The target is phosphoglycerate mutase (2,3-diphosphoglycerate-dependent).

Target sequence: MARLHLVRHGETTANVLKRLDTALPGASLTDFGARQGVRFGLEHPLSDEAILVNSVANRAQQTADLIGSVWDAGTETVEGVHEIQVGDLEGRSDREAHDLFHETVVRWHRGDLDARLPGGESLEMLHARYLPVIDDLTARYLTGEHQRDVYLVSHGAAIRLIAAHLTKLDPEFAMKNYLQNTGTVDLEYSDGLWICHRWGEADLPGDDSPKDDAAAENADPMG

Starting minibinder: MNKFFVAYKKPLKDADKLAEKLKEAAKEVEEDDKVILFIVDYDGTIKEVDVKDMTKEEIIELIEQ

In silico complex, binder last:
């Protein structure tokens, strides 16, 4: 069964500065972020069958271009899968802004579809633009006889919110388990259901293994 | 802003073409920006070189090393 791989873009200058960066086109990759993109391409199968897709944001396009360069494959830029907008908190890096954003992210994961920061987006608005893209990719590549793995380079908070919505995973798991730059959430679509096979470095819910609760204090607010 | 390029060590017929792209990128970036070439070896190791101030001939030699 082919999978949908939701890939968080590589490290950006905004990530280094702890700056909330959600508006388009956004910050560019750091040199390290670019290396992450190259490494991602090397560590994932070189497949002339895989589909590579990216958000319109600068950082997502740069990451996908680097992955595609390693794979000797093109990438398709799609609208609608950019980061959830923080509105009046845009560009801020102070603790108060981080705390307000975090509190709103918690509300979204706990089902408050209408919560939003002033000038920002609600979860309902994110769903309205993001889910149709997922539906299209699913119909084109993840169903039928000739399925192809899809790598969608997108953004940390949006990926977690969308993946939690699709899979119906425990919201407490989803809100606590941040994605590293180029970390992935790997999903399988089967008969109208979404199954999570990977969520970054986290142990999935229902894993019998003793786990380290990776509810990391958020040094990277956009993961 | 910085620009990033990849060369895979599998021999490329187009080393001149890549070097031309890198020199065009070097004209487009600002003074403080870099033009980074990632060179991927057969064993998957990555060498990272800022080529902004290199000549075309130096870049070709680097790629074909």
């Amino acid at each position: 069964m082919a999978r949908l791989h939701l890939v968080r873009h590589g490290e950006t200058t905004a990530n280094v500065l702890k700056r909330l960066d959600t508006a388009l086109p956004g910050a560019s990759l750091t040199d390290f972020g670019a290396r992450q993109g190259v490494r991602f391409g090397l560590e994932h199968p070189l497949s002339d069958e895989a589909i590579l897709v990216n958000s319109v944001a600068n950082r997502a396009q740069q990451t996908a271009d680097l992955i595609g360069s390693v794979w000797d494959a093109g990438t398709e830029t799609v609208e609608g899968v950019h980061e959830i907008q923080v509105g009046d908190l845009e560009g801020r890096s102070d603790r108060e802004a981080h705390d307000l954003f975090h509190e709103t992210v918690v509300r979204w994961h706990r089902g408050d579809l209408d919560a939003r920061l002033p000038g920002g987006e609600s979860l309902e608005m994110l769903h309205a633009r993001y889910l149709p893209v997922i539906d299209d990719l699913t119909a084109r590549y993840l169903t039928g006889e000739h399925q192809r793995d899809v790598y969608l380079v997108s953004h940390g908070a949006a990926i977690r919110l969308i993946a939690a919505h699709l899979t119906k995973l425990d919201p407490e798991f989803a809100m606590k388990n941040y994605l590293q730059n180029t970390g992935t959430v790997d999903l399988e679509y089967s008969d109208g259901l979404w199954i999570c096979h990977r969520w970054g470095e986290a142990d999935l819910p229902g894993d019998d293994s003793p786990k380290d609760d990776a509810a990391a204090e958020n040094a990277d607010p956009m993961g | 802003m910085n620009k990033f390029f990849v060369a895979y060590k599998k021999p490329l017929k187009d080393a001149d073409k890549l070097a031309e792209k890198l020199k065009e990128a070097a004209k487009e970036v600002e003074e403080d920006d870099k033009v980074i070439l990632f060179i991927v070896d057969y064993d998957g190791t990555i060498k990272e070189v800022d080529v902004k101030d290199m000549t075309k001939e130096e870049i070709i030699e680097l790629i074909e090393q």

All structures and binding outcomes here are computed predictions, plausible but not measured.

## Design 1

What does swapping F to I at position 4 of the binder do to predicted binding? It greatly impairs it, so the starting sequence remains the working design.

On the binder's first strand, F4 rests against target L29, A34 and L66. Isoleucine reaches A34 and V38 instead, and the binder shifts, losing the salt bridge from its K34 to target D31. A shorter, branched side chain probably cannot fill the ring's place.

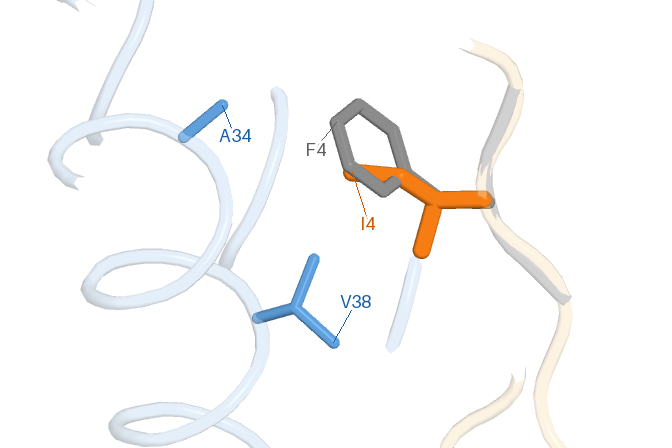
F to I at position 4, with the old binder laid onto the new pose: old side chain gray, new one orange, target A34 and V38 blue. Dashes in these pictures mark polar contacts in a single prediction; a bond that most other predictions lack is treated as absent in the text.

## Design 2

Does G to D at position 44 weaken binding? No, it is predicted to strengthen it, and this becomes the working design.

Glycine, on the third strand, only grazes target L42, whereas aspartate has a side chain to lay against it. Binder Y8 also meets L42, and binder K13 gains a salt bridge to target D72, so the benefit may be partly indirect.

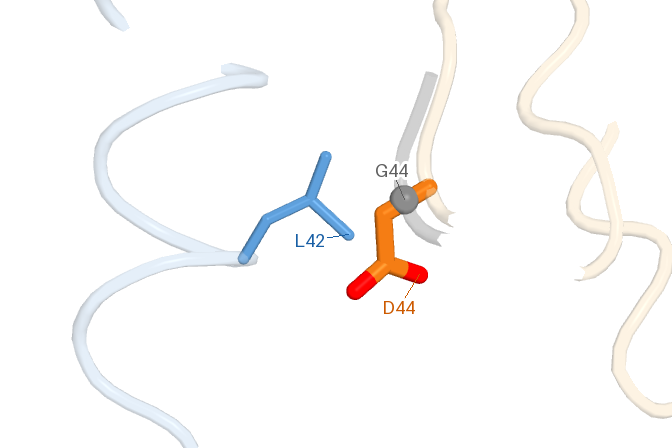
G to D at position 44, beside target L42.

## Design 3

With I to N at position 36, would the binder hold on more firmly? No, its predicted hold is far weaker, and the swap is dropped.

On the second strand, I36 just brushes target D31, while asparagine hydrogen-bonds to it. That contact does not explain the loss; perhaps isoleucine supports the strand better.

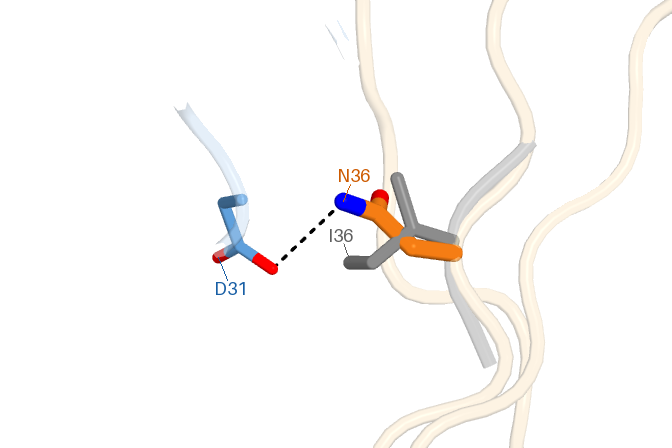
I to N at position 36, beside target D31.

## Design 4

Is the variant with N to Y at position 2 and I to T at position 46 a stronger binder than the working design? No, it is predicted to be much weaker and is set aside.

Binder loop residue N2 normally hydrogen-bonds to target D31, and third-strand I46 lies against target R35, V38 and L42. The variant cannot be placed reliably, so its contacts are unknown. Losing either the amide or the nonpolar bulk could be responsible.

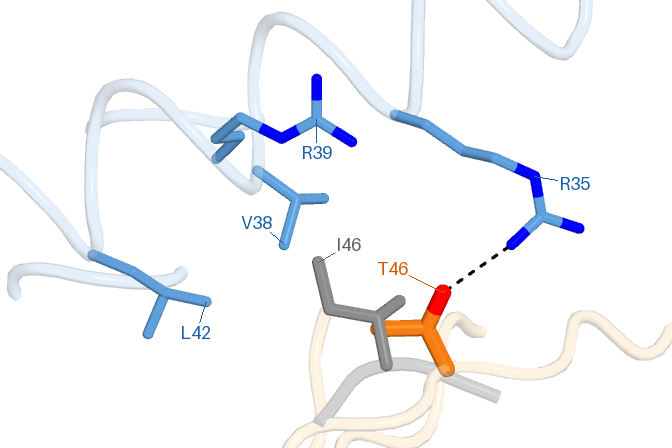
I to T at position 46, with target R35, V38, R39 and L42.

## Design 5

Is it true that F to L at position 38 with I to A at position 46 leaves binding unaffected? No, predicted binding drops sharply, and neither swap is kept.

Second-strand F38 covers target A34, R35 and V38, sharing a helical surface with binder I46. Shrinking both probably leaves that surface poorly covered, though no dependable pose emerges to show it.

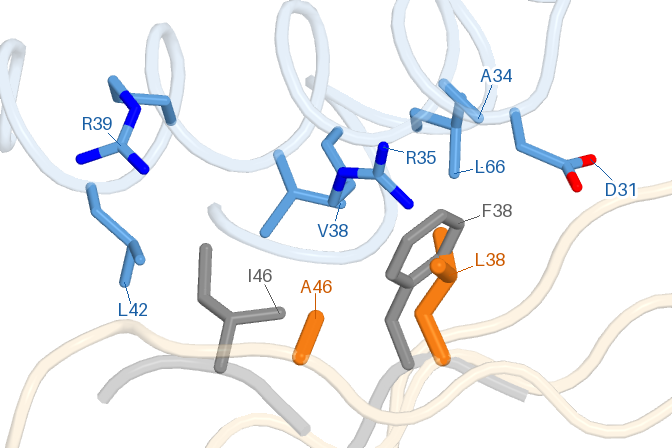
F to L at position 38 and I to A at position 46, with target D31, A34, R35, V38, R39, L42 and L66.

## Design 6

What do M to S at position 1 and F to I at position 38 do to binding? They are predicted to impair it, so the working design stands.

Either residue at position 1 only skims the target. Isoleucine at 38 keeps target A34 and V38 but loses R35. Binder N2 gains hydrogen bonds, yet binder F4, V6 and Y8 each lose packing. The missing ring is the likelier cause, although the swaps are not separated.

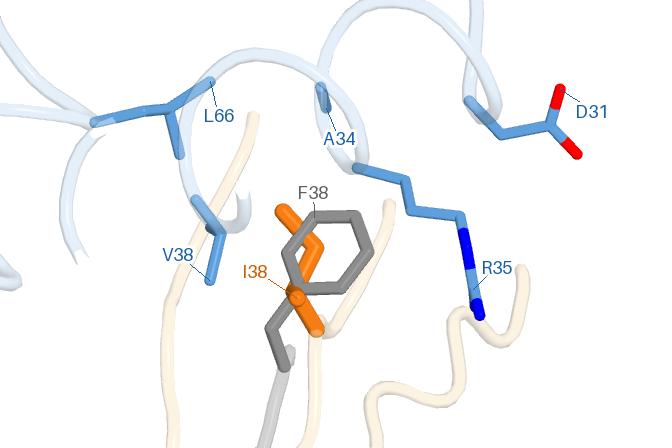
F to I at position 38, with target D31, A34, R35, V38 and L66.

## Design 7

Do I to W at position 46 and E to K at position 48 weaken binding? Yes, the predicted loss is large, and both are discarded.

Tryptophan keeps target R35 and V38 but loses L42. Lysine, on the same strand, trades a salt bridge with target R35 for one with D31. The binder shifts, and its K13 and K34 lose their salt bridges. Added bulk, reversed charge or both may displace it.

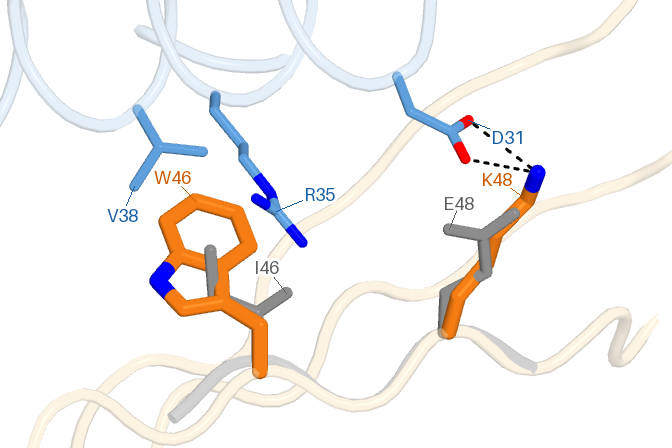
I to W at position 46 and E to K at position 48, with target D31, R35 and V38 and the old binder laid onto the new pose.

## Design 8

With N to D at position 2 and F to M at position 4, would the binder grip more firmly? No, its modelled grip is far weaker, and neither swap stays.

Position 2 exchanges its hydrogen bond to target D31 for a backbone bond to Q62, possibly because the aspartates repel. Methionine retains target L29, A34 and L66 but misses D31 and Q62, which the ring reaches. Either change could hurt.

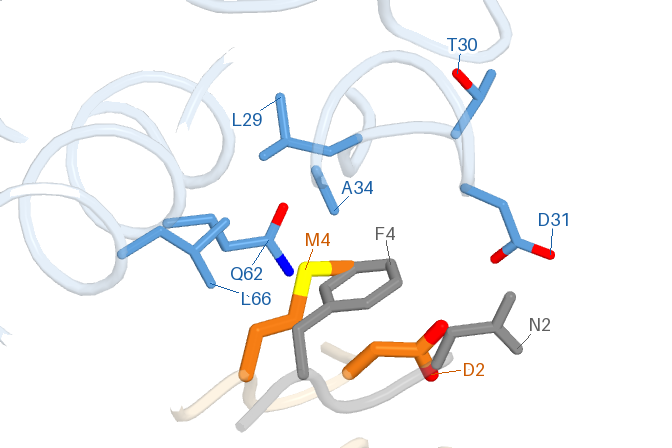
F to M at position 4 and N to D at position 2, with target L29, T30, D31, A34, Q62 and L66.

## Design 9

Does E to Q at position 48 make a stronger binder than the working design? No, the two are predicted to be equivalent, and E48 stays.

Glutamate forms a salt bridge with target R35 but sits near the negative D31. Neutral glutamine hardly touches either, so the lost attraction and the relieved repulsion may cancel.

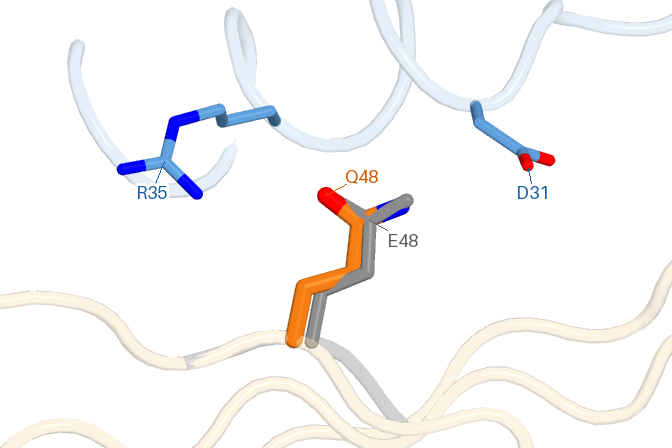
E to Q at position 48, with target D31 and R35.

## Design 10

Is it true that F to Y at position 4 with Y to N at position 8 leaves binding unaffected? No, predicted binding rises, and both enter the working design.

Tyrosine keeps a ring against target D31, A34 and L66, and adds hydrogen bonds to D31 and to the backbone of L29 and D31. Further along the strand, position 8 trades contact with target L42 for a hydrogen bond to the backbone of V70. Both swaps offer polar partners to the target's backbone, and either could account for the gain.

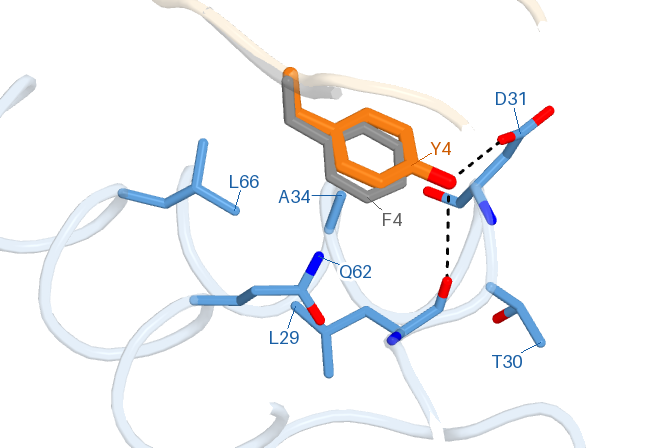
F to Y at position 4, with target L29, T30, D31, A34, Q62 and L66.

## Design 11

What do M to Y at position 1 and K to H at position 13 do to binding? They leave it about unchanged in the prediction and are not adopted.

Both sit in binder loops. Tyrosine leans on target S28, which methionine only grazes. Histidine stays against target D72, replacing a salt bridge with a hydrogen bond. These effects may be small or may offset each other.

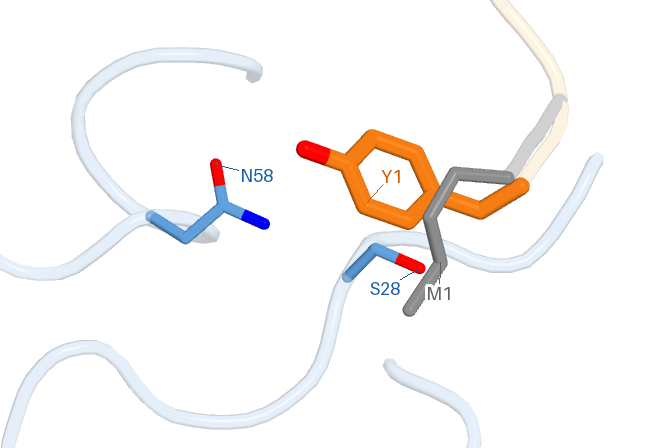
M to Y at position 1, with target S28 and N58.

## Design 12

Do Y to F at position 4 and D to I at position 44 weaken binding? Yes, predicted binding falls steeply, so Y4 and D44 remain.

Phenylalanine still nestles against the target but, lacking the hydroxyl, loses the hydrogen bonds to L29 and D31. Isoleucine touches target L42 as aspartate does. The contacts point toward the hydroxyl, though a cost at position 44 cannot be excluded.

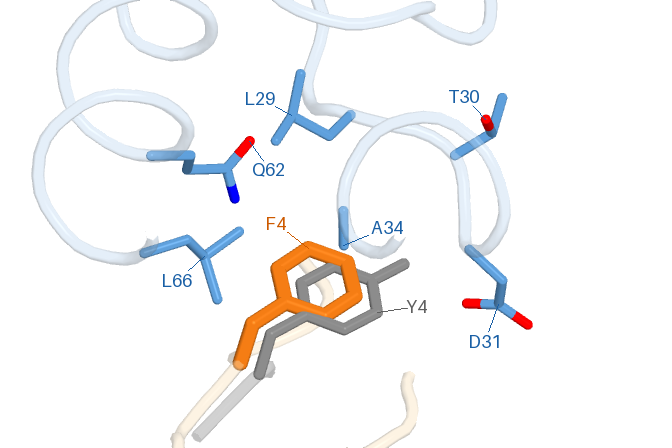
Y to F at position 4, with target L29, T30, D31, A34, Q62 and L66.

## Design 13

With T to S at position 45, would the binder hold on more firmly? No, it is expected to hold about as firmly, and T45 stays.

Neither residue at this third-strand position makes lasting contact with the target, so the lost methyl group seems to matter little.

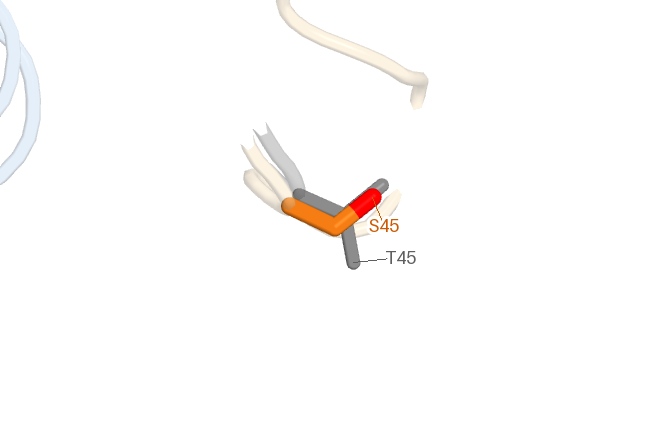
T to S at position 45, with no target residue close enough to draw.

## Design 14

Is the variant with D to E at position 16 a stronger binder than the working design? No, its predicted binding is equivalent, and D16 stays.

The swap lengthens a side chain on the binder's first helix while preserving its charge, and neither version steadily engages the target.

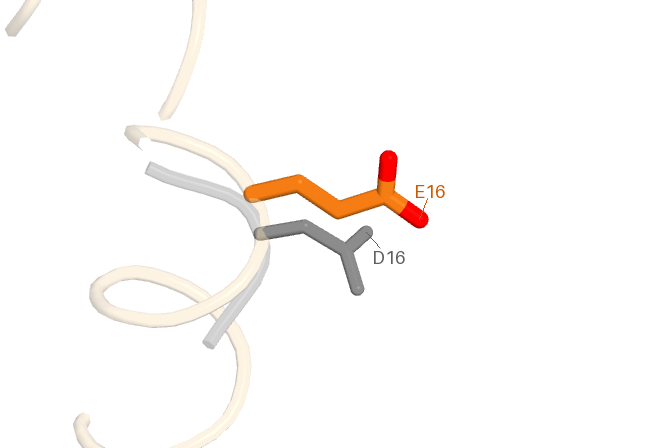
D to E at position 16, with no target residue close enough to draw.

## Design 15

Is it true that I to Y at position 46 leaves binding unaffected? Yes, predicted binding is essentially the same, and I46 is retained.

Tyrosine gives up target R35 but still covers V38 and L42. Binder V40 loses target L42, while binder F38 gains target L66. Position 46 apparently tolerates a ring that preserves its nonpolar contacts.

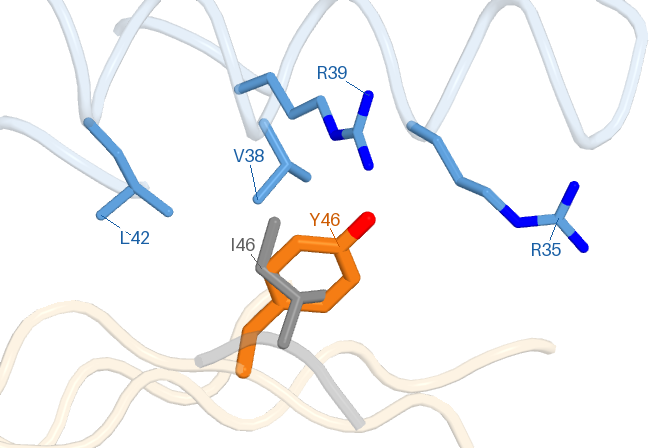
I to Y at position 46, with target R35, V38, R39 and L42.

## Design 16

What do F to D at position 38 and D to H at position 44 do to binding? They severely impair it in the prediction, and both are dropped.

In the working design, F38 covers target A34, R35 and V38, and D44 meets target L42. The variant's placement is too uncertain to reveal contacts. A charge facing nonpolar A34 and V38 is plausibly costly, but histidine may contribute.

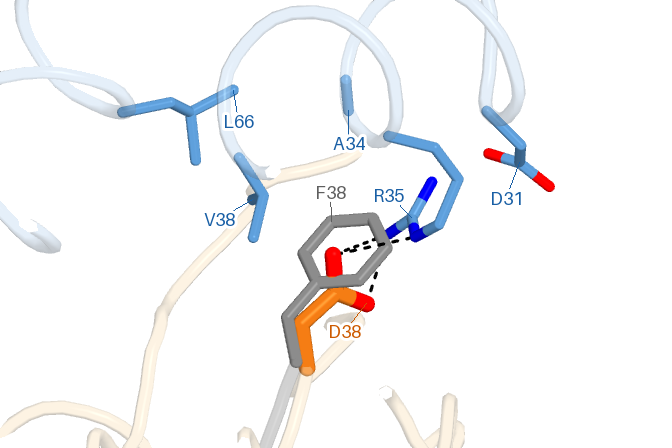
F to D at position 38, with target D31, A34, R35, V38 and L66.

## Design 17

Does K to N at position 13 weaken binding? No, predicted binding looks unaffected, and the working design stands.

The shorter, neutral asparagine loses both packing and the salt bridge with target D72, while binder N8 moves its hydrogen bond from the backbone of target V70 to that of S69. The bridge appears dispensable.

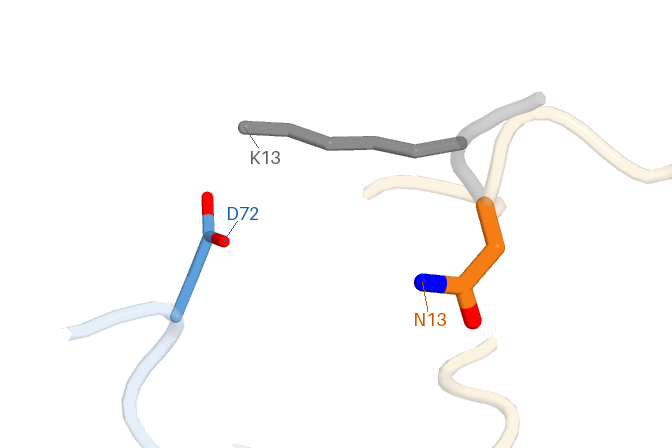
K to N at position 13, with target D72.

## Design 18

With P to H at position 11 and Y to K at position 42, would the binder grip more firmly? Yes, its predicted grip is firmer, and both loop swaps are kept.

Proline makes no lasting contact, whereas histidine settles against target D72 as binder K13 lets go. Position 42 has no steady target contact before or after. Histidine may suit D72 better, but an indirect effect of the new lysine remains possible.

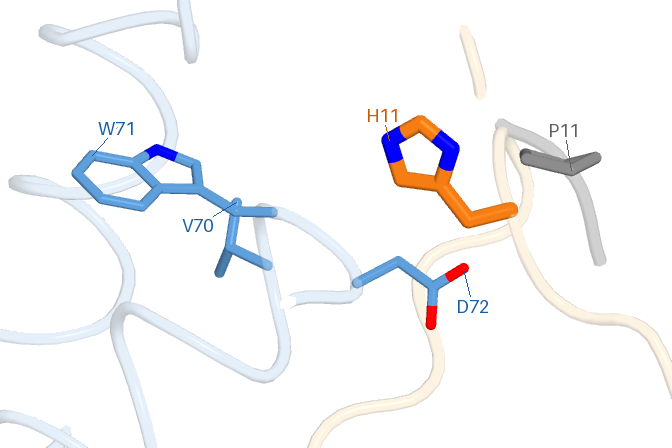
P to H at position 11, with target V70, W71 and D72.

## What this target wants

Design 18 is the best overall, with a confidently modelled interface and far stronger predicted binding than the start: MNKYFVANKKHLKDADKLAEKLKEAAKEVEEDDKVILFIVDKDDTIKEVDVKDMTKEEIIELIEQ

It carries F to Y at position 4, Y to N at 8, P to H at 11, Y to K at 42 and G to D at 44.

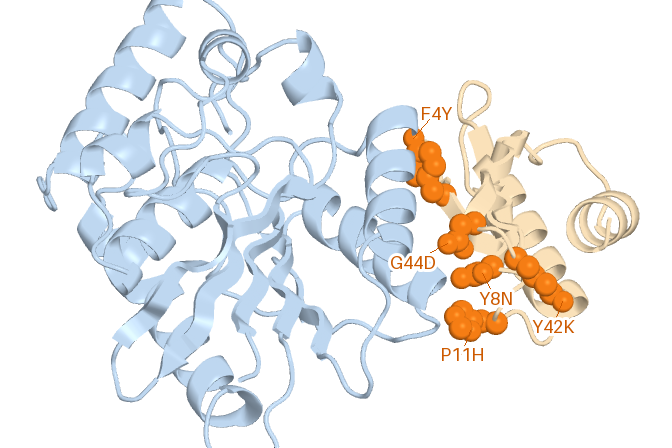
The final complex, with the target pale blue, the binder pale orange and side chains that differ from the start as orange spheres.

The predictions favor aromatic rings at binder positions 4 and 38: tyrosine to cover target A34 and L66 while hydrogen-bonding to L29 and D31, and phenylalanine over target A34, R35 and V38. Position 46 suits isoleucine or tyrosine against target V38 and L42, and position 44 prefers aspartate to glycine. Around this core, the best design places binder N2 and K34 at target D31, N8 at the backbone of target V70, and H11 at target D72, though none is tested alone.

The predictions argue against isoleucine at 4 and asparagine at 36 and, from paired swaps only, against removing the ring at 38 or shrinking 46. The salt bridges from binder positions 13 and 48 each look expendable, and a new polar contact does not reliably make up for lost packing.